Scientist: The target is a DUF2262 domain-containing protein from Planctomycetaceae: MNNPTVNKIYLNTPDTLSSHAFGVLTRKLSELEFSDYQLYSLSYNADVSNSSGEKTCISLVWETEHANTRFKASTLDGVLNTAERVYQNIQEFETIDFLERYFVDVEELAARNGFDSEECDEEEIYQGWVLNRAIFFEKFFRLCYFGNHLFSYDLILEIDYSWNLTGIQFDG

The starting design is a 73-residue minibinder: ERLRARIVRRGGDAELSIYDADDRPLPVSHRVPARFVDADESDFILRVDDDTYVARRPPNPKSPNSLIVRLLR

Predicted starting complex, target first:
């Protein structure tokens, strides 16, 4: 699995995609082999300035476990168009209102990470998270934040395209 | 040149993230079976573009739900 002839999965995938929202996204290939498990990943990536003036890495990602898969241009366009629609909400992703809605059960999560939420100002818990990455898959996206000044942990929210939280992780 | 992978358990699955030599996250993040958190470091191979890496597990993980794995060429 190391040259274009062997990796037919990626044939006809362009080196770049162009986006009015993200600029030029550059292709990156990643393949993982573990015992009897194989994963093939195609991504397109760009750095964009967010509403606070800092950079956010935007990633569009397609994955398959099957060597006979063939990524199509229409599949690439679908995730790109969806990501552009979701990204219209970028100004909301670092707001307290947004984080309170999706950062549920903070007391339980804080306890699992050794933090007592009752001893902190509730506003301080939700304030100051900086969006570092937004990763778009076919069925869901992830928002990855650097921790605020109170936490040494990063926060990862996984949200489907109906805006339901499907996963939450502290990463530290 | 070295990369790092971070594998974080999420119930029955885990997430694998890859970081470059400057600890900037590469734009690759994979949902993998949860057994990757418990895997022997010599058990998986990662190819990023044209580079091939072998995973090496640290002897004392810092967290029960996450693992940082050094990727060696």
């Amino acid at each position: 699995m190391n040259n274009p002839t062997v990796n037919k999965i990626y044939l006809n995938t362009p080196d770049t995609l162009s986006s009015h929202a993200f600029g030029v996204l550059t292709r990156k290939l990643s393949e993982l082999e573990f015992s009897d498990y194989q994963l093939y990943s195609l991504s397109y990536n760009a750095d964009v300035s967010n509403s606070s003036g800092e950079k956010t890495c935007i990633s569009l990602v397609w994955e398959t476990e099957h060597a006979n898969t063939r990524f199509k241009a229409s599949t690439l366009d679908g995730v790109l168009n969806t990501a552009e629609r979701v990204y219209q909400n970028i100004q909301e992703f670092e707001t307290i209102d947004f984080l309170e809605r999706y950062f549920v059960d903070v007391e339980e999560l804080a306890a699992r990470n050794g933090f007592d939420s009752e001893e902190c100002d509730e506003e301080e818990i939700y304030q100051g998270w900086v969006l570092n990455r937004a990763i778009f898959f076919e069925k869901f996206f992830r928002l990855c934040y650097f921790g605020n000044h109170l936490f040494s942990y990063d926060l990862i929210l996984e949200i489907d395209y109906s805006w339901n939280l499907t996963g939450i992780q502290f990463d530290g | 040149e070295r990369l790092r992978a971070r594998i974080v358990r999420r119930g029955g699955d885990a997430e694998l993230s890859i970081y470059d030599a400057d600890d900037r996250p590469l734009p690759v993040s994979h949902r993998v079976p949860a057994r990757f958190v418990d895997a022997d470091e010599s058990d998986f191979i990662l190819r990023v573009d044209d580079d091939t890496y072998v995973a090496r597990r640290p002897p004392n993980p810092k967290s029960p739900n996450s693992l940082i794995v050094r990727l060696l060429r």

How does it sit?

Colleague: Every structure and outcome here is computed rather than measured. The binder's third strand pairs with target Glu31 and Glu33, while binder Phe36 rests against target Leu32, Phe34 and Tyr37. Its first two strands add salt bridges.

Scientist: In the first trial, would you estimate that Arg47Met with Asp50Glu strengthens, weakens or preserves binding?

Colleague: Weakens it greatly, by this estimate. Binder Arg47, in strand three, lies against target Met1 and pairs backbones with target Glu31; the binder's loop residue Asp50 only grazes target Asn2. The variant has no reliable placement. Losing arginine may be the cause, but neither substitution is isolated.

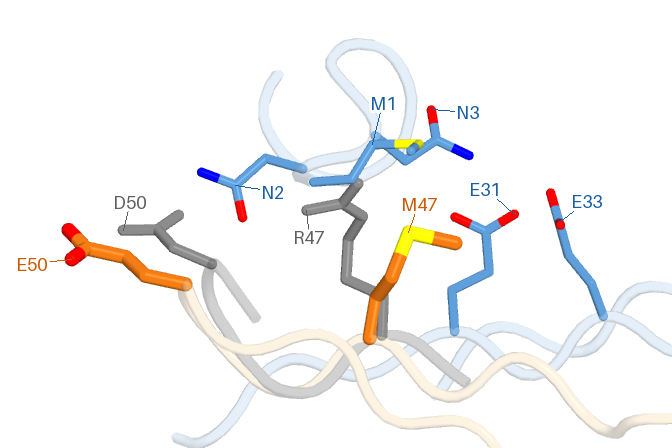
Arg47Met and Asp50Glu, old side chains gray and new orange, with target Met1, Asn2 and Glu31 in blue. These views use one predicted model apiece and draw its polar contacts as dashes; some don't hold up in repeat predictions, and the text doesn't count them.

Scientist: Would Arg35Tyr with Arg47Tyr outcompete the parent sequence, our best so far?

Colleague: No, it is predicted to lose badly. Besides replacing Arg47, it removes the charge with which binder loop residue Arg35 bridges to target Asp36. No convincing complex emerges, so the tyrosines' contacts are unknown.

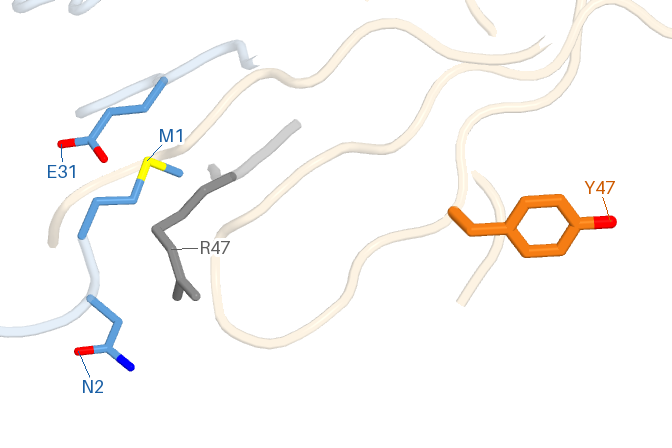
Arg47Tyr overlaid on the earlier pose, near target Met1 and Glu31.

Scientist: True or false: with Arg6Glu, Val32Ile, Ile45Val and Asp50Met, it no longer binds as well.

Colleague: True, it is predicted to bind less well, and its placement is uncertain. Binder Arg6, in strand one, forms a salt bridge with target Asp171, which glutamate would probably repel. Binder Ile45 pairs backbones with target Glu33, while the two loop positions make little contact.

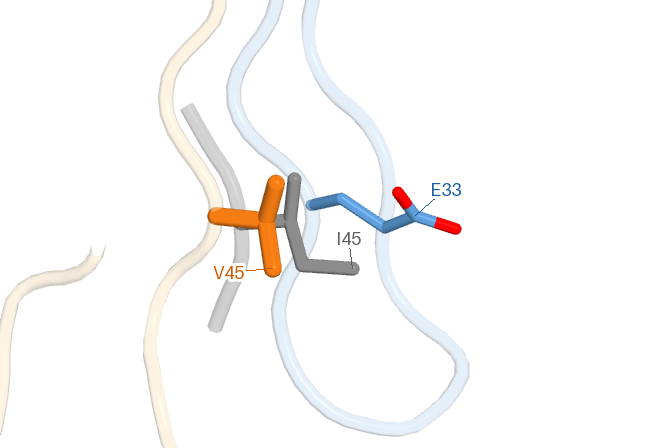
Ile45Val beside target Glu33.

Scientist: What is your estimate for Asp43Ser, Phe44Tyr, Leu46Phe and Arg47Lys?

Colleague: Much weaker predicted binding, with no dependable pose. All four lie in strand three, where binder Phe44 meets target Phe34 and binder Leu46 skims target Leu32. Lysine keeps the positive charge, but that does not rescue this combination.

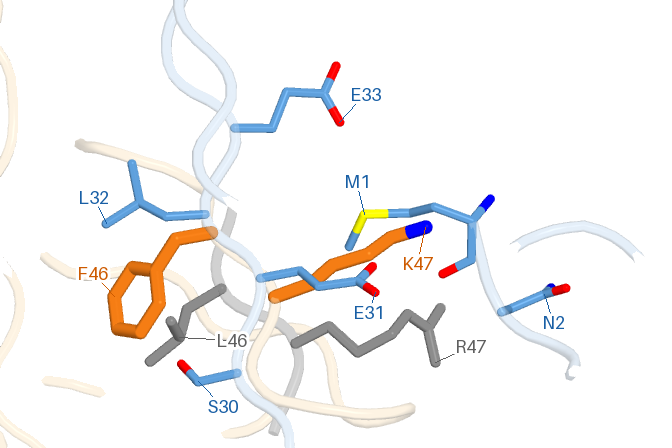
Arg47Lys and Leu46Phe overlaid on the earlier pose, near target Glu31, Leu32 and Glu33.

Scientist: Would Pro27Leu, His30Ala, Ser42Thr and Ile45Val beat the parent sequence?

Colleague: Yes, the prediction is that they would, and all four carry forward. The pose shifts. In the binder's loop, Ala30 bonds to target Glu63 through its backbone, replacing histidine's bonds to target Ser30 and Glu63, and Leu27 gives up proline's packing against target Lys28 and Asn45. In strand three, Thr42 gains contact with target Phe34, and Val45 keeps the backbone pairing. The smaller alanine may let the loop settle differently, though no substitution can take sole credit.

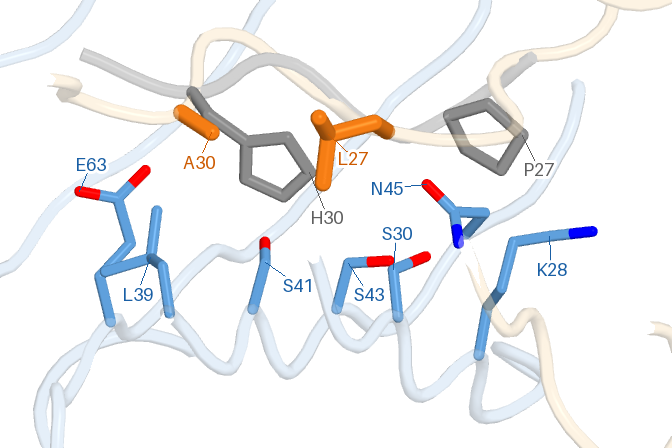
His30Ala and Pro27Leu with target Lys28, Ser30, Asn45 and Glu63.

Scientist: True or false: Arg35Glu with Val48Ser binds less well than this new parent sequence.

Colleague: False; predicted binding is about equal, and the parent sequence stays. Binder position 35 loses its salt bridge to target Asp36. In strand three, Ser48 trades packing against target Lys28 for a hydrogen bond to target Ser30, while binder Asp49 regains a salt bridge to that lysine. Gains and losses may cancel.

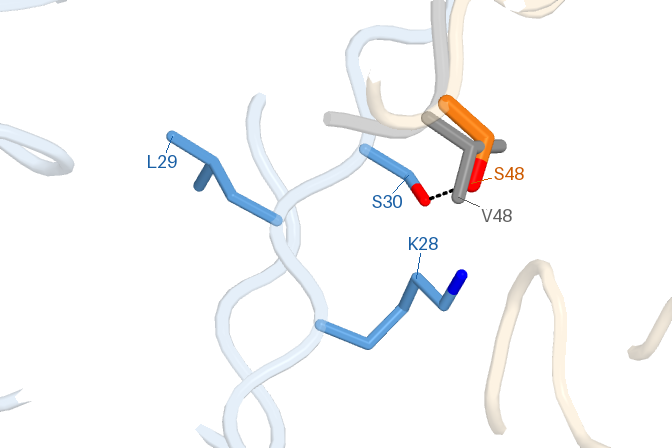
Val48Ser with target Lys28, Leu29 and Ser30.

Scientist: Does Val28Leu with Val48Gln strengthen, weaken or preserve binding?

Colleague: Weakens it, by this estimate. The binder's loop residue Val28 touches target Val61 and Ile135, whereas leucine keeps only the latter, suggesting that the shorter side chain fits better. Binder Gln48 bonds to target Ser30, but binder Leu26 loses its bond there, and binder Asp23 loses its salt bridge to target Arg133.

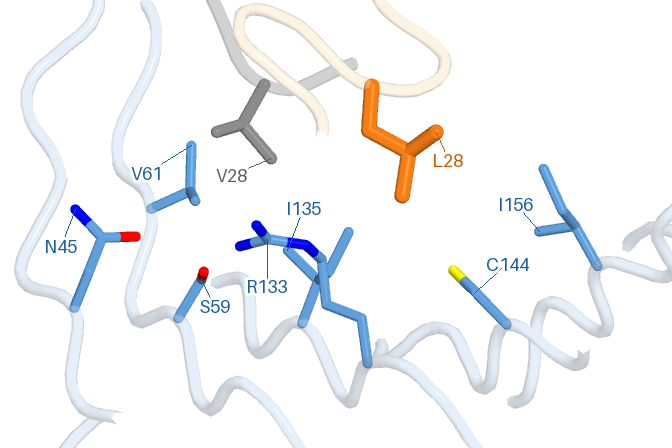
Val28Leu with target Val61, Arg133 and Ile135.

Scientist: Would Phe36Trp with Leu46Met outcompete the parent sequence?

Colleague: No, it would be expected to lose. In the binder's loop, Trp36 keeps target Phe34 but exchanges target Leu32 for Tyr37, while binder Met46 takes up that leucine. Polar contacts also appear elsewhere, so the contacts don't readily explain the loss.

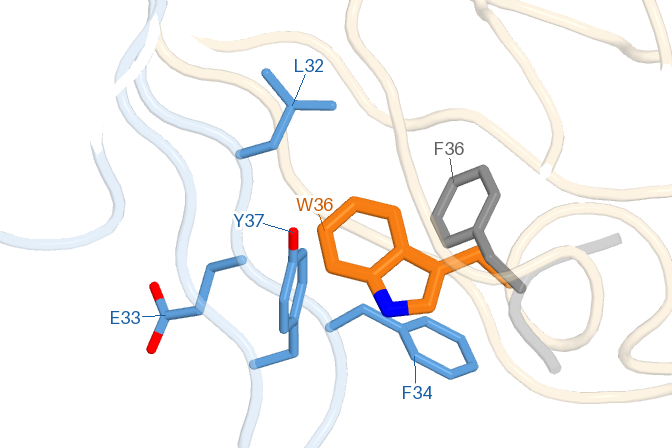
Phe36Trp with target Leu32, Phe34 and Tyr37.

Scientist: True or false: Arg31Leu, Phe36Glu, Asp50Leu and Asn65His leave binding weaker.

Colleague: True, far weaker in the prediction, with no settled placement. Among these binder loop residues, Arg31 makes backbone bonds to target Tyr37 and Glu63, while Asp50 and Asn65 are peripheral. Glutamate puts a charge where binder Phe36 covers target Leu32 and Phe34, probably a poor match for that hydrophobic surface.

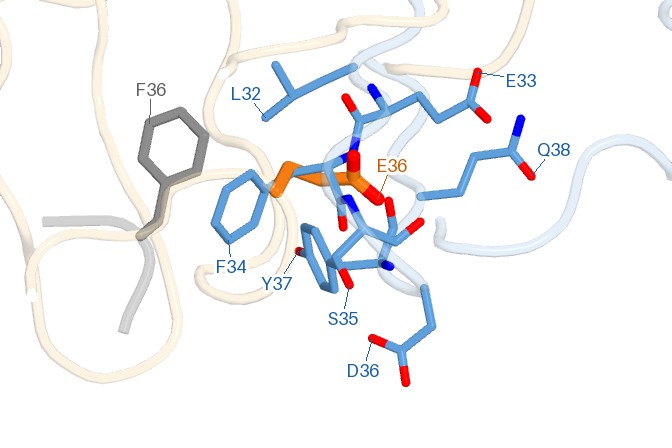
Phe36Glu overlaid on the earlier pose, near target Leu32, Phe34 and Asp36.

Scientist: What is your best estimate for Phe36Tyr with Asp40Glu?

Colleague: Predicted binding strengthens, and both join the parent sequence. Binder Tyr36 keeps a ring against target Phe34, reaches target Tyr37 and hydrogen-bonds to target Asp36. Binder loop position 40 has no lasting contact before or after, so the added hydroxyl is the likelier explanation, though it isn't tested alone.

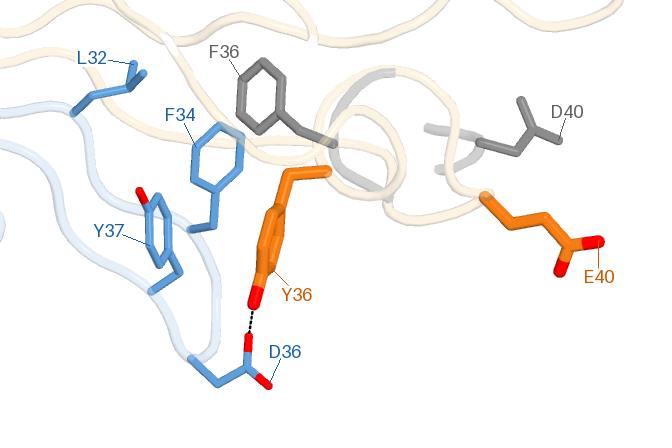
Phe36Tyr and Asp40Glu with target Phe34, Asp36 and Tyr37.

Scientist: Would Glu15Pro, Tyr19Phe, Leu27Val and Arg47Met win against that design?

Colleague: No, they are predicted to lose heavily, without a trustworthy pose. In the parent sequence, Glu15 bridges to target Arg142, Tyr19 hydrogen-bonds to target Arg133, Leu27 touches target Leu32, and Arg47 now bridges to target Glu31 and Glu33. The substitutions remove both charges and the hydroxyl, and proline may also distort strand two.

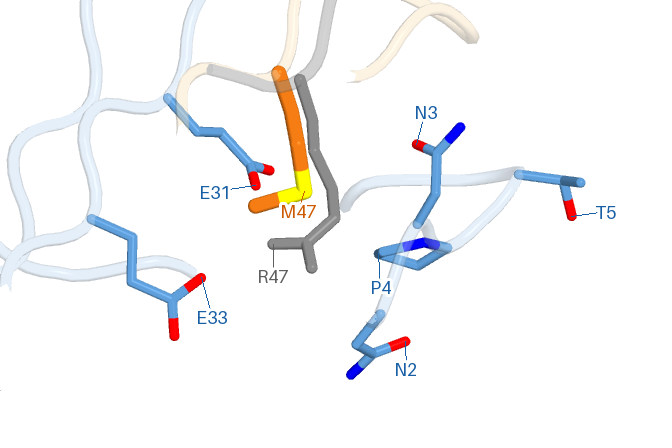
Arg47Met with target Glu31 and Glu33.

Scientist: True or false: with Arg6Tyr, Leu26Phe, Leu46Phe and Val48Ile, binding falls short of the parent sequence.

Colleague: True, by a wide predicted margin. The pose shifts, and the new rings find hydrophobic partners, including target Ile156, Ile135 and Phe34. But binder position 6 loses salt bridges to target Asp154 and Asp171, position 26 its backbone bond to target Ser30, and position 48 its contact with target Lys28. The added packing apparently cannot compensate.

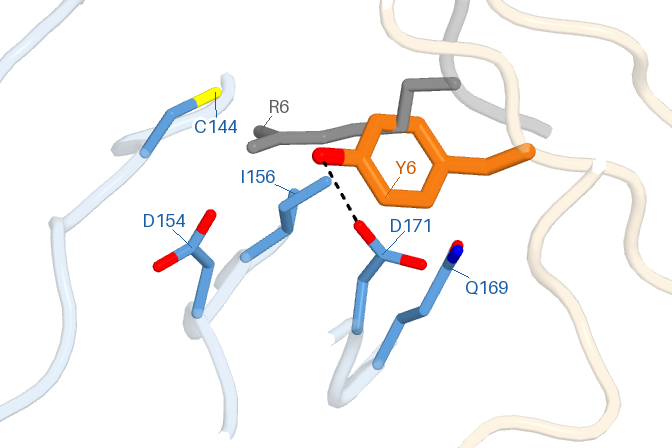
Arg6Tyr with target Asp154, Ile156 and Asp171.

Scientist: Do Val32Ile, Phe44Leu, Leu46Tyr and Arg47Gln strengthen, weaken or preserve binding?

Colleague: They weaken it, by this estimate. The binder moves, and its positions 44, 46 and 47 all lose steady contact with the target stretch from Glu31 to Phe34. Binder Val45 loses its backbone pairing too, suggesting that strand three peels away. Binder Ile32 keeps target Phe34 but loses target Tyr37.

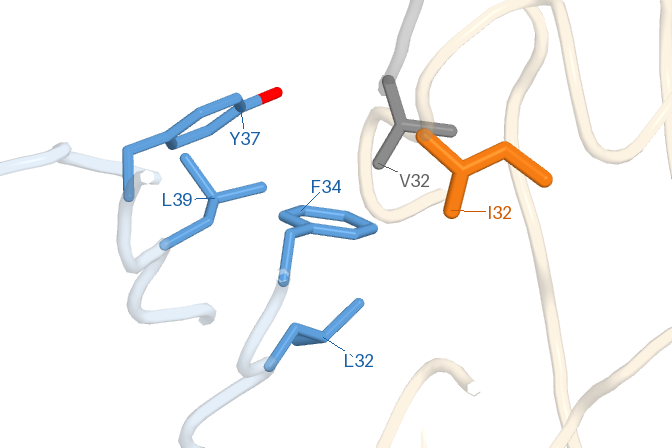
Val32Ile with target Phe34 and Tyr37.

Scientist: Would Val37Pro, Val48Ser, Pro58Ser and Leu71Ile outcompete the parent sequence?

Colleague: Yes, they are predicted to, and all are kept. Binder Ser48 hydrogen-bonds to target Lys28, where valine only rested against it. The other three have no steady target contact, yet the backbone of binder Ile7 and Arg9 gains bonds to target Gln169. Since Val48Ser also appears in the evenly matched trial, indirect effects on the binder's shape may contribute.

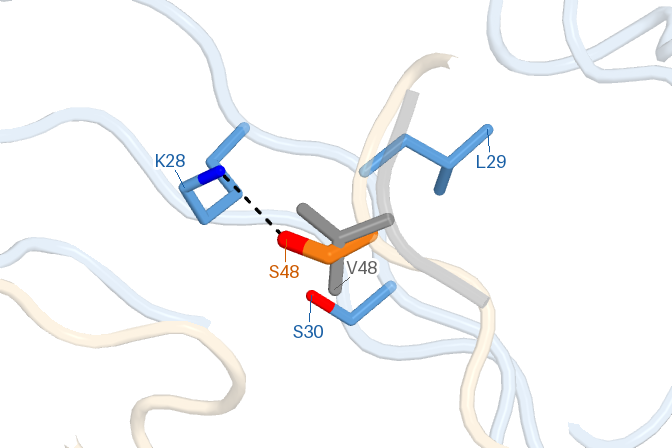
Val48Ser beside target Lys28, Leu29 and Ser30.

Scientist: True or false: Leu16Glu, Val45Ala, Arg47Tyr and Lys62Ala make it bind less well.

Colleague: True; predicted binding is far poorer and the placement unresolved. Glutamate brings a charge where binder Leu16, in strand two, meets target Leu32, and tyrosine cannot reproduce binder Arg47's salt bridges. Alanine may also support strand three less well than valine. Binder Lys62 only brushes target Gly172.

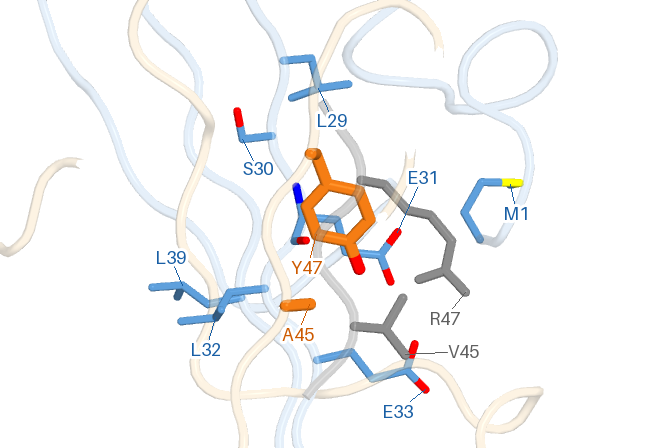
Arg47Tyr and Val45Ala overlaid on the earlier pose, near target Glu31, Leu32 and Glu33.

Scientist: Which design is best overall?

Colleague: The one combining Pro27Leu, His30Ala, Phe36Tyr, Val37Pro, Asp40Glu, Ser42Thr, Ile45Val, Val48Ser, Pro58Ser and Leu71Ile. It is predicted to bind far better than the start, with a confidently modelled interface.

Its sequence is: ERLRARIVRRGGDAELSIYDADDRPLLVSARVPARYPDAEETDFVLRSDDDTYVARRSPNPKSPNSLIVRILR

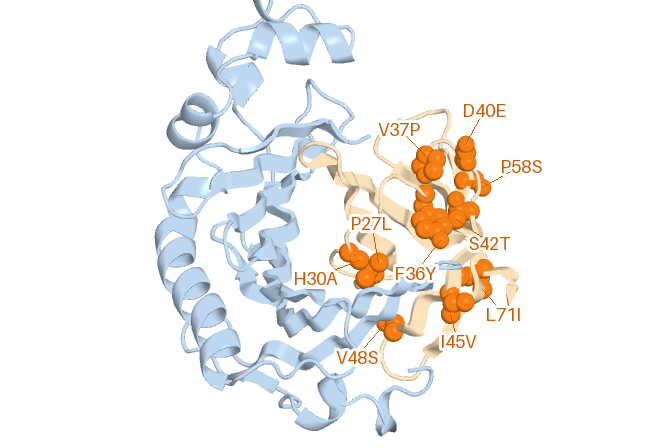
The final complex, target pale blue and binder pale orange, with side chains that differ from the start as orange spheres.

Scientist: What does this target want from a binder?

Colleague: The predictions favor a strand paired with target Glu31 and Glu33, with arginine at binder position 47 to meet their charges. Every variant replacing it fares worse, though always alongside other substitutions. They favor covering target Leu32 and Phe34 with binder Leu16, Leu27 and Phe44, and a tyrosine at binder position 36 that also bonds to target Asp36.

Around that core, they favor compact binder residues such as Val28 and Ala30, with binder Arg6 facing target Asp154 and Asp171, and binder Glu15 facing target Arg142. Serine is accepted at binder position 48. They disfavor combinations that put charge on the hydrophobic patch, trade those salt bridges for bulk, or disturb the paired strand.